Client: The target is a TF-B3 domain-containing protein from Corchorus, possibly just one domain of it: MEEEKSVEIFRKTVRPTEITNHRLLVPTEAMWAFLLQVDSNKLDIEALDVNGKTWNFRYITRGPGSHHPQPYFSRGWMKFVRDNSLQAGDTIVFKLRPFIDPIYFIEVLRKNC

My starting antibody Fv, numbered sequentially along each chain, is: VH: EVKLEESGGGLVQPGGSMKLSCAASGFNFSKIFMDWVRQSPEKGLEWVAEIRNKANNYAIHYAESVKGRFTVSRDDSKSSVYLQMNSLRAEDTGIYYCSGFMSFYWGQGTLVTVSA VL: QVVLTQSPGIMSASPGEKVTITCSASSSIFMVYWFQQKPGTSPKLWIYSTTNRASGVPARFRGSGSGTSYSLTISRMEAEDAATYYCQQPLQLPSTFGGGTKLEIK

In silico complex, binder last:
Amino acid sequence: MEEEKSVEIFRKTVRPTEITNHRLLVPTEAMWAFLLQVDSNKLDIEALDVNGKTWNFRYITRGPGSHHPQPYFSRGWMKFVRDNSLQAGDTIVFKLRPFIDPIYFIEVLRKNC
Amino acid sequence: EVKLEESGGGLVQPGGSMKLSCAASGFNFSKIFMDWVRQSPEKGLEWVAEIRNKANNYAIHYAESVKGRFTVSRDDSKSSVYLQMNSLRAEDTGIYYCSGFMSFYWGQGTLVTVSA
Amino acid sequence: QVVLTQSPGIMSASPGEKVTITCSASSSIFMVYWFQQKPGTSPKLWIYSTTNRASGVPARFRGSGSGTSYSLTISRMEAEDAATYYCQQPLQLPSTFGGGTKLEIK
Repeated sequence: MEEEKSVEIFRKTVRPTEITNHRLLVPTEAMWAFLLQVDSNKLDIEALDVNGKTWNFRYITRGPGSHHPQPYFSRGWMKFVRDNSLQAGDTIVFKLRPFIDPIYFIEVLRKNC
Repeated sequence: EVKLEESGGGLVQPGGSMKLSCAASGFNFSKIFMDWVRQSPEKGLEWVAEIRNKANNYAIHYAESVKGRFTVSRDDSKSSVYLQMNSLRAEDTGIYYCSGFMSFYWGQGTLVTVSA
Repeated sequence: QVVLTQSPGIMSASPGEKVTITCSASSSIFMVYWFQQKPGTSPKLWIYSTTNRASGVPARFRGSGSGTSYSLTISRMEAEDAATYYCQQPLQLPSTFGGGTKLEIK
């Protein structure tokens, strides 16, 4: 029931730099889902994984005219990488159960070897 | 069912004061940022103010045109958001809506008329 | 603040015609929302994040654009589409709206 109401806000294949640089870039198309006007450039969010474990990320925004306009997860990303043995080529799927009781979800889809 | 109901509008003279209320139901109000948006024939839709949730320290932002005159507040225990309007001007005339979750929820509006 | 300019201000279209409404920003923005409003009602979210249709919005509505140039297109006008449409930039303080486009049926 709850998963059927979730909306995928983005998915992406993890790049090597997102492992080494301690950041996950978030597509600008997903910014609507984080309820944040850009001038308040930090938001702490909580996401649940498929096992019901919570993960805390610091979401950082940048201006649309900057050289690097995409927001990113900073604090909390490396803990997620380590604890989930995340590798470049794995896919992150980020979802929102919107509206009535907002909850973020994070999934990892492993690359085929 | 999500429901937002504004109240408190009416006729007021320039320089006067008025307080609007918005009662919310059908969703987890304490998690949602709440906004006030107004509409007039002359200016169309104008964002007025936003108050964020507890997790974001109830941070507040105002449109420049109302800063210093309007105060937004919320009471999560009553699922309500308020707009205190002081030093009202003719250009503040319009229909005032409360809105939530990045403009996904809208009330029906309450009319404020500022006229001598 | 970012000024959104909608064009045209008013237009008429016959049933079946393609309609395009534009929204131009004074500086780069991340996205627009579009709202439909009929007389006597509050605005309804119609398109969010530039391209996503809100629940219940017919597939004939399509949003597009990036940077400073955005549009809302109705592939085939229907009588029920007669309304005023507003664009909004939701993410840059202060959030701002376009002046609206009144779409009438011929």

Where does it sit?

Consultant: The light chain covers the target's T28 to W32 helix and loop prolines P64 and P69. The heavy chain meets target W32, L35 and the stretch from P98 to P102. All structures and binding effects here are computed, not measured.

Client: Estimate whether F to H at light-chain position 30 improves, impairs or maintains binding.

Consultant: It likely impairs it greatly. In CDR-L1, the phenylalanine lies against target T28, M31, G63, P64 and P69. Histidine reaches H67 and hydrogen-bonds to the S66 backbone, but loses M31, G63 and P64 as the pose shifts. This patch seems to prefer a nonpolar ring. The starting design remains our template.

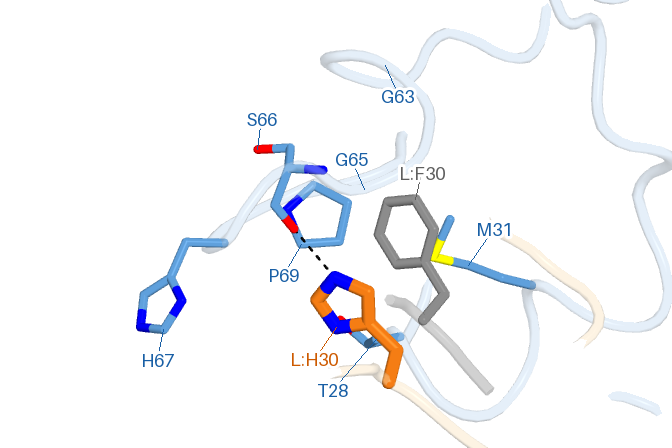
F to H at light-chain position 30, with the old side chain gray, the new orange, and target residues including T28, M31 and P69 blue. Throughout, dashed lines are the polar contacts of just the one model drawn; the text counts only contacts that most of the models share.

Client: Would ordering G to A at heavy-chain position 26, F to G at heavy-chain 104 and I to R at light-chain 29 give me a better binder?

Consultant: No, a far worse one is predicted, with no reliable pose. Heavy-chain G26 and light-chain I29 only graze the target, whereas heavy-chain F104 covers target W32 and F99. Losing that ring is my suspect, though the changes are not separated.

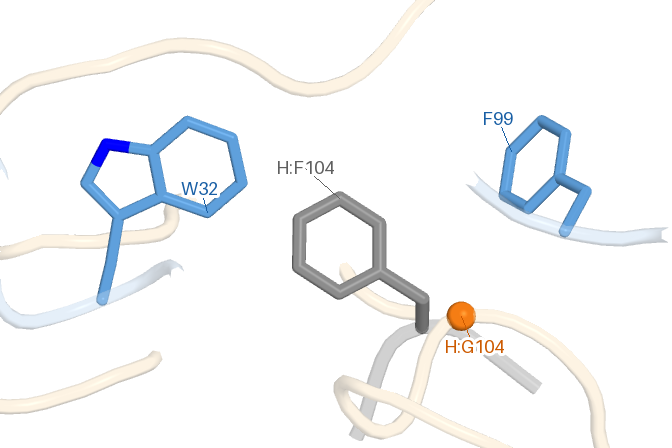
F to G at heavy-chain position 104, beside target W32 and F99.

Client: Do F to P at position 30, M to A at 31 and T to S at 51, all light-chain, make it stickier?

Consultant: No, it is predicted to be much less sticky, and its placement is uncertain. Position 51 has no stable contact, but the other changes shrink side chains resting on the target helix, including one against M31 and W32.

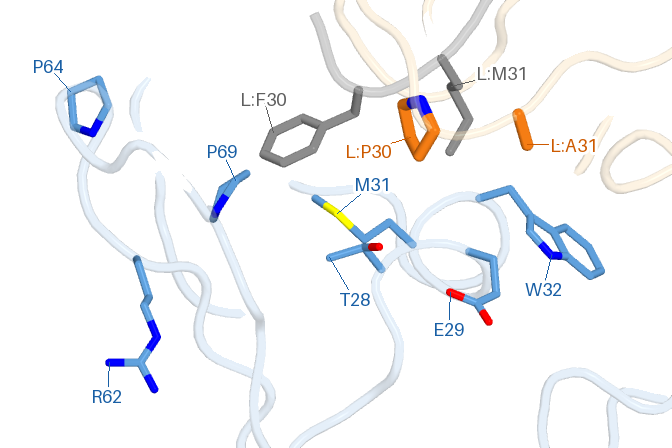
F to P at light-chain position 30 and M to A at 31, near target M31, W32 and P64.

Client: How is the thermodynamic favourability of binding affected by Y to F at heavy-chain position 105, F to M at light-chain 30 and L to Y at light-chain 93?

Consultant: It is predicted to go down. Without its hydroxyl, heavy-chain 105 loses hydrogen bonds to the target's F99 and I100 backbone. The methionine retains only target P69, and the new tyrosine trades target Q37 for V38 and D39. Either of the first two losses could matter.

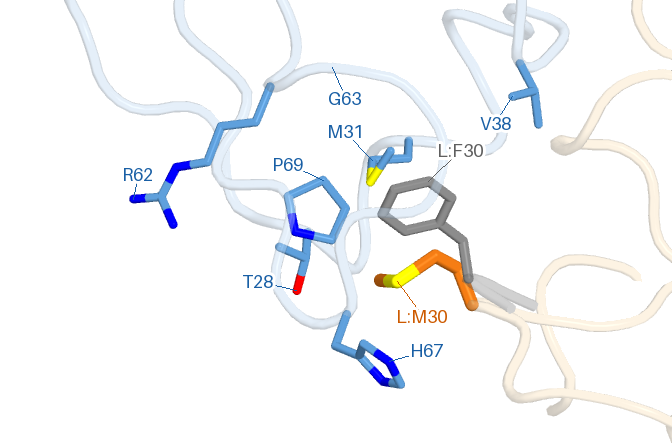
F to M at light-chain position 30, near target T28, M31 and P69.

Client: Following N to R at position 28, I to F at 32 and M to F at 102, all heavy-chain, how does the mutant compare with the template?

Consultant: It is predicted to bind better. Arginine keeps the backbone hydrogen bond with target I100 and turns a hydrogen bond with D101 into a salt bridge. Heavy-chain F32 still meets target P102, while heavy-chain F102 adds target W32 to L35. Charge pairing and broader nonpolar packing may both help. This becomes the template.

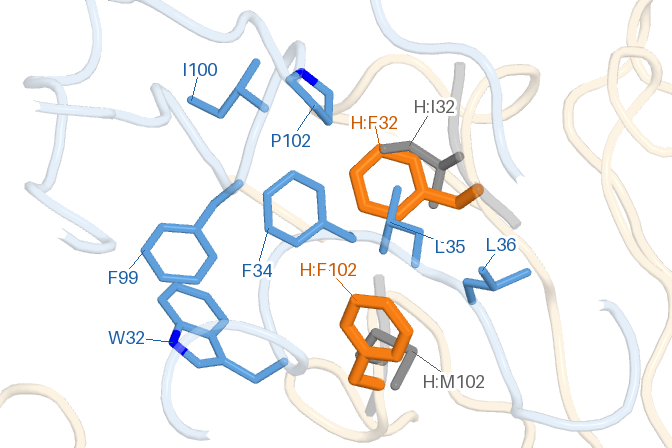
M to F at heavy-chain position 102 and I to F at 32, near target W32, L35 and P102.

Client: What is your estimate for K to Y at heavy-chain position 31, N to F at heavy-chain 53 and F to P at light-chain 30?

Consultant: Binding is likely much impaired, and no dependable pose emerges. The mutant gives up the lysine's salt bridge to target D101 and the light-chain ring against target M31 and P69. Heavy-chain 53 has no steady contact to lose.

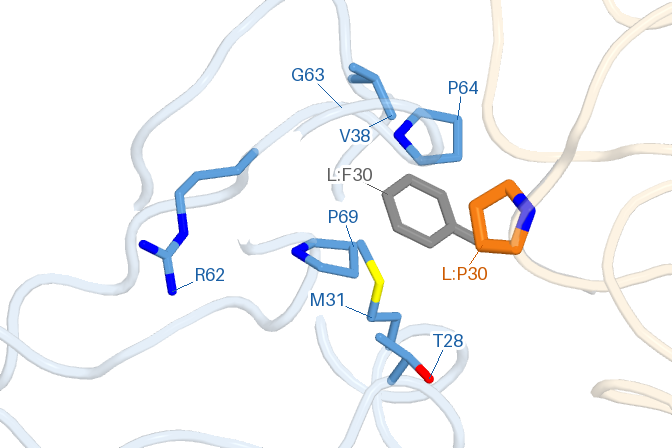
F to P at light-chain position 30, overlaid on the template's pose near target M31, P64 and P69.

Client: Would ordering K to Y at heavy-chain position 31, N to F at heavy-chain 53 and N to L at light-chain 52 give me a better binder?

Consultant: Yes, a better one is predicted. Tyrosine replaces the salt bridge with a hydrogen bond to target D101 and rests against it. The phenylalanine has no steady contact, and the leucine merely brushes target E8 and I9. The pose shifts, moving heavy-chain R28's backbone hydrogen bond from target I100 to P98. No single change earns the credit, but the shared heavy-chain pair points to proline as the previous mutant's problem. This is the new template.

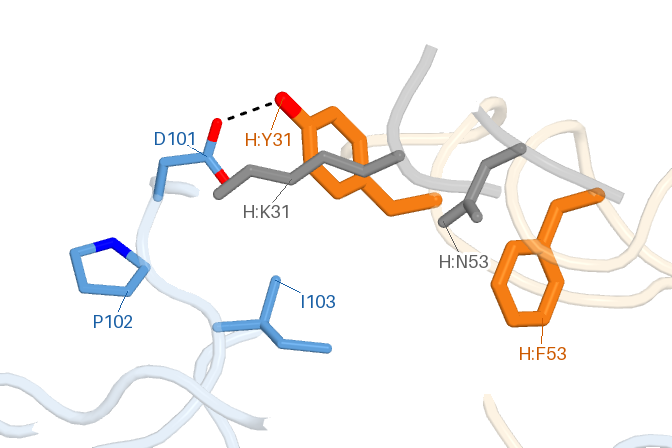
K to Y at heavy-chain position 31 and N to F at 53, with target D101, P102 and I103.

Client: Do Y to F at heavy-chain position 31, R to K at heavy-chain 52 and F to P at light-chain 30 make it stickier?

Consultant: No, less sticky by prediction. Phenylalanine touches target D101 and I103 but cannot hydrogen-bond. Lysine loses the arginine's contact with target L35 and its hydrogen bond to the L36 backbone. Proline keeps only target T28. Any of these could contribute.

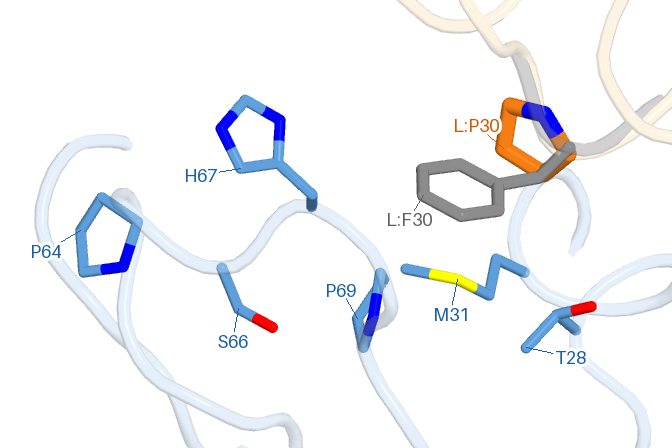
F to P at light-chain position 30, near target T28, M31 and P69.

Client: What happens to favourability with F to D at heavy-chain position 27, F to L at heavy-chain 33 and F to R at light-chain 30?

Consultant: It is predicted to fall sharply. Aspartate all but abandons target P98 and F99, leucine keeps L35, and arginine retains only P69. The pose shifts too. Charged groups probably suit these largely nonpolar patches poorly.

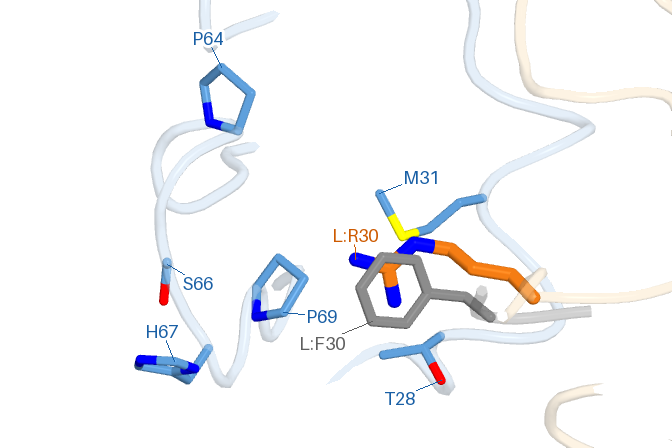
F to R at light-chain position 30, near target T28, M31 and P69.

Client: Following F to P at heavy-chain position 27, F to G at light-chain 30 and S to T at light-chain 49, how does it compare?

Consultant: It is predicted to bind far worse, without a trustworthy pose. Two interface rings disappear, and threonine's extra methyl may disturb the serine's hydrogen bonds to target W32 and the E29 backbone.

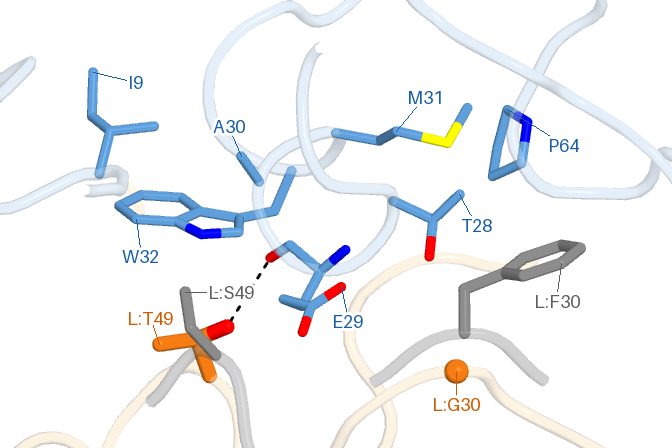
F to G at light-chain position 30 and S to T at 49, near target E29, M31 and W32.

Client: Estimate the effect of S to F at heavy-chain position 103.

Consultant: It likely improves binding. Neither side chain steadily touches the target, so direct contacts do not explain it. Elsewhere, heavy-chain F32 gains target L35 while heavy-chain R52 loses it, and light-chain S49 packs less against target E29. The ring might brace CDR-H3, but that is conjecture. We adopt this template.

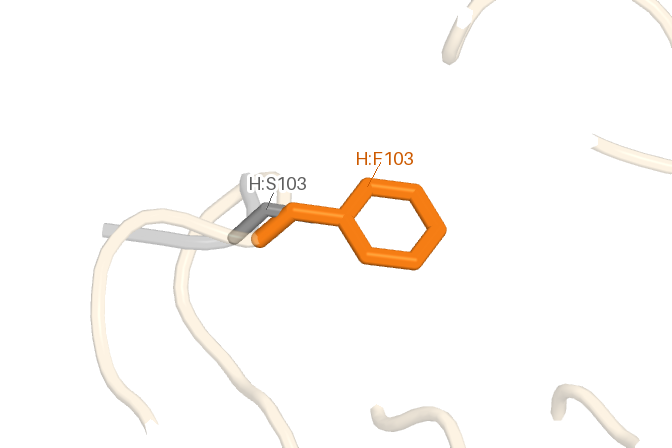
S to F at heavy-chain position 103, with no target residue close enough to draw.

Client: Would ordering F to V at heavy-chain position 102 give me a better binder?

Consultant: No, the prediction is a far worse one. The ring spans target W32, A33, L35 and L96, while valine reaches only W32. Heavy-chain R28 regains its salt bridge to target D101, apparently without compensating. This hydrophobic patch seems to need bulk.

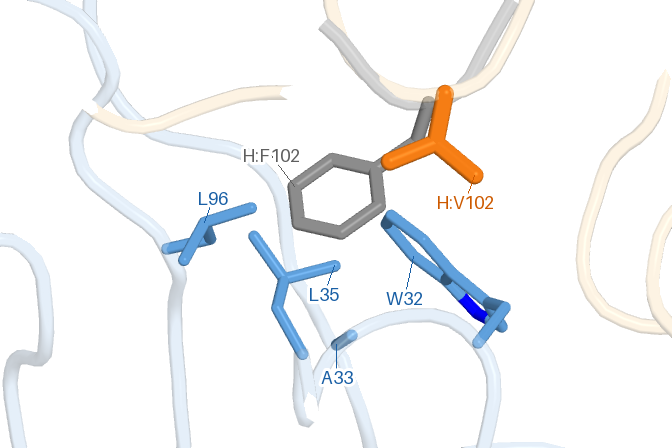
F to V at heavy-chain position 102, with target W32, A33, L35 and L96.

Client: Does Y to W at light-chain position 48 make it stickier?

Consultant: No, much less sticky is the prediction, with no convincing pose. This framework tyrosine sits against target V7 and W32 and hydrogen-bonds to the E8 backbone. Tryptophan lacks the hydroxyl and may be too large.

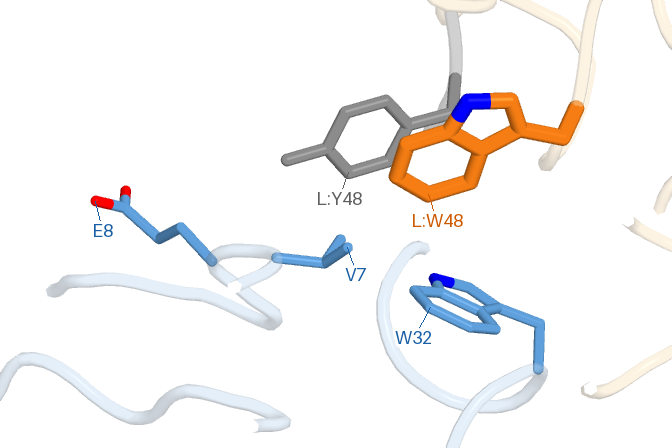
Y to W at light-chain position 48, with target V7, E8 and W32.

Client: How does favourability respond to F to L at heavy-chain position 32, F to Y at heavy-chain 104 and L to A at light-chain 52?

Consultant: It is predicted to drop steeply. Leucine gives up target L35, P98 and I103, only skimming F99. Tyrosine keeps target W32 but loses V7, and alanine loses its faint contacts. The pose shifts, breaking heavy-chain R28's backbone bond with target P98. Lost nonpolar packing is a plausible cause.

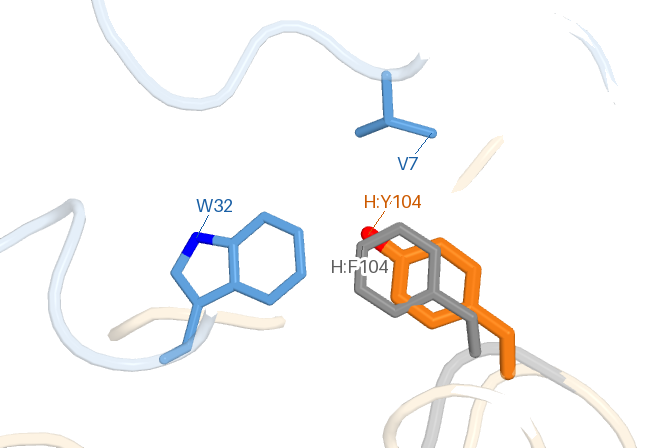
F to Y at heavy-chain position 104, with target V7 and W32.

Client: After F to R at heavy-chain position 33, R to K at heavy-chain 52 and F to N at light-chain 30, how does it compare?

Consultant: It is expected to bind far worse. Position 33 loses target L35, lysine again misses the L36 backbone, and asparagine leaves T28, M31 and P69, scarcely reaching E29. The polar replacements appear unable to do the rings' work.

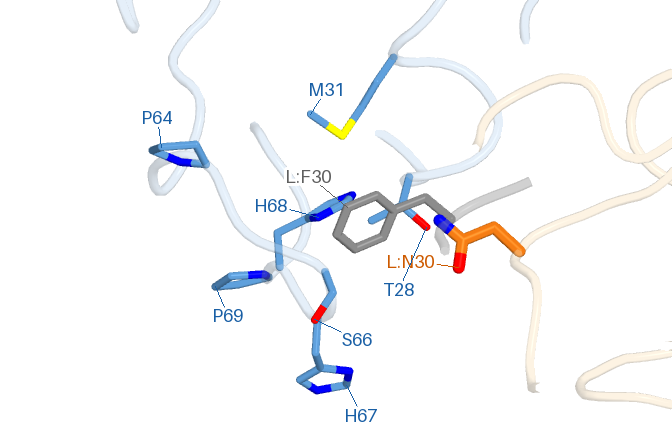
F to N at light-chain position 30, near target T28, M31 and P69.

Client: What is your estimate for F to N at heavy-chain position 104?

Consultant: It likely impairs binding severely, and the pose becomes uncertain. This lone change singles out the ring against target V7 and W32, a nonpolar surface that a small amide probably cannot cover.

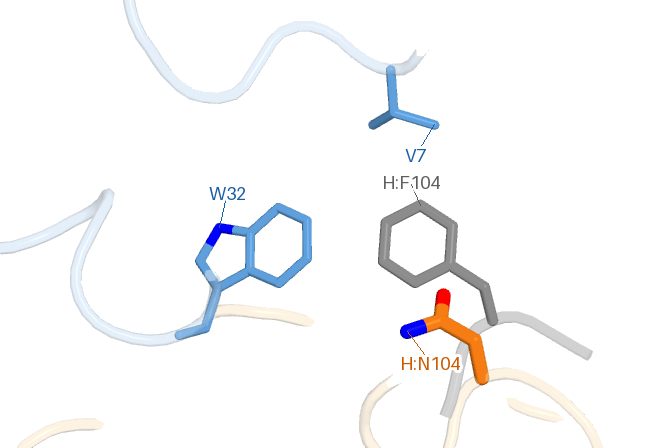
F to N at heavy-chain position 104, with target V7 and W32.

Client: Would ordering R to D at heavy-chain position 28, F to L at heavy-chain 104 and F to P at light-chain 30 give me a better binder?

Consultant: No, a far worse one is predicted, with no credible pose. Two rings flanking the target helix go, and aspartate replaces an arginine lying on target F99, perhaps repelling D101. Their effects cannot be separated.

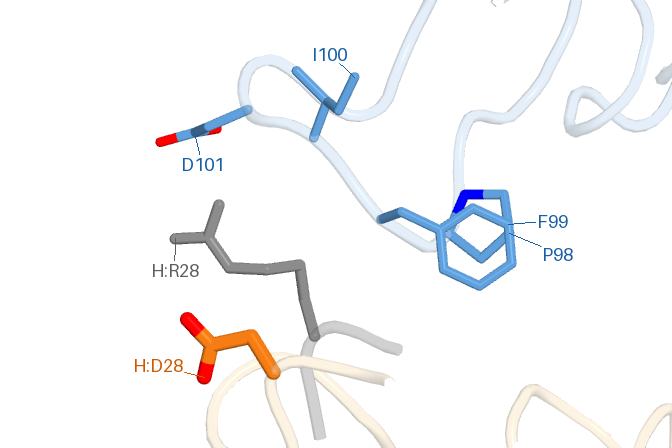
R to D at heavy-chain position 28, overlaid on the template's pose near target P98, F99 and D101.

Client: Which design is best overall, and what does this target want?

Consultant: The current template has a confidently modelled interface and is predicted to bind far better than the start: VH: EVKLEESGGGLVQPGGSMKLSCAASGFRFSYFFMDWVRQSPEKGLEWVAEIRFKANNYAIHYAESVKGRFTVSRDDSKSSVYLQMNSLRAEDTGIYYCSGFFFFYWGQGTLVTVSA VL: QVVLTQSPGIMSASPGEKVTITCSASSSIFMVYWFQQKPGTSPKLWIYSTTLRASGVPARFRGSGSGTSYSLTISRMEAEDAATYYCQQPLQLPSTFGGGTKLEIK

It carries heavy-chain R28, Y31, F32, F53, F102 and F103, plus light-chain L52.

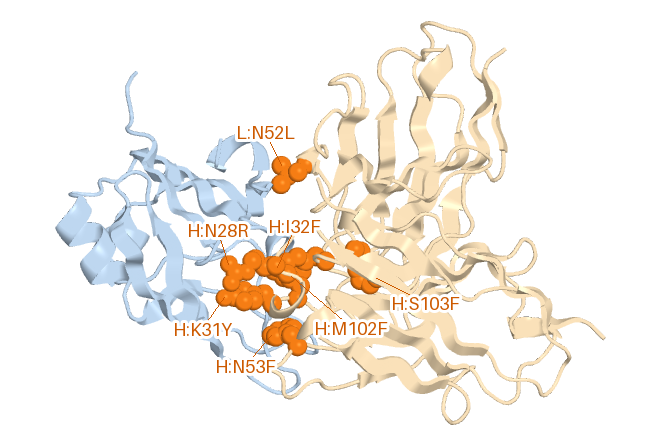
The final complex, with the target pale blue, the binder pale orange and changed side chains as orange spheres.

Consultant: The predictions favor aromatic side chains over the target's nonpolar surface. Single changes support phenylalanine at heavy-chain 102 against target W32, A33, L35 and L96, at heavy-chain 104 against V7 and W32, and at light-chain 30 against T28, M31 and P69. They also support tyrosine at light-chain 48 and, less explicably, phenylalanine at heavy-chain 103.

Grouped changes suggest keeping heavy-chain F27, F32 and F33 around target P98, F99 and L35, with hydrogen bonds from heavy-chain Y31 to target D101 and heavy-chain R52 to the L36 backbone. The predictions disfavor small, polar or charged replacements for the contacting rings, and even the aromatic swaps to histidine at light-chain 30 and tryptophan at light-chain 48.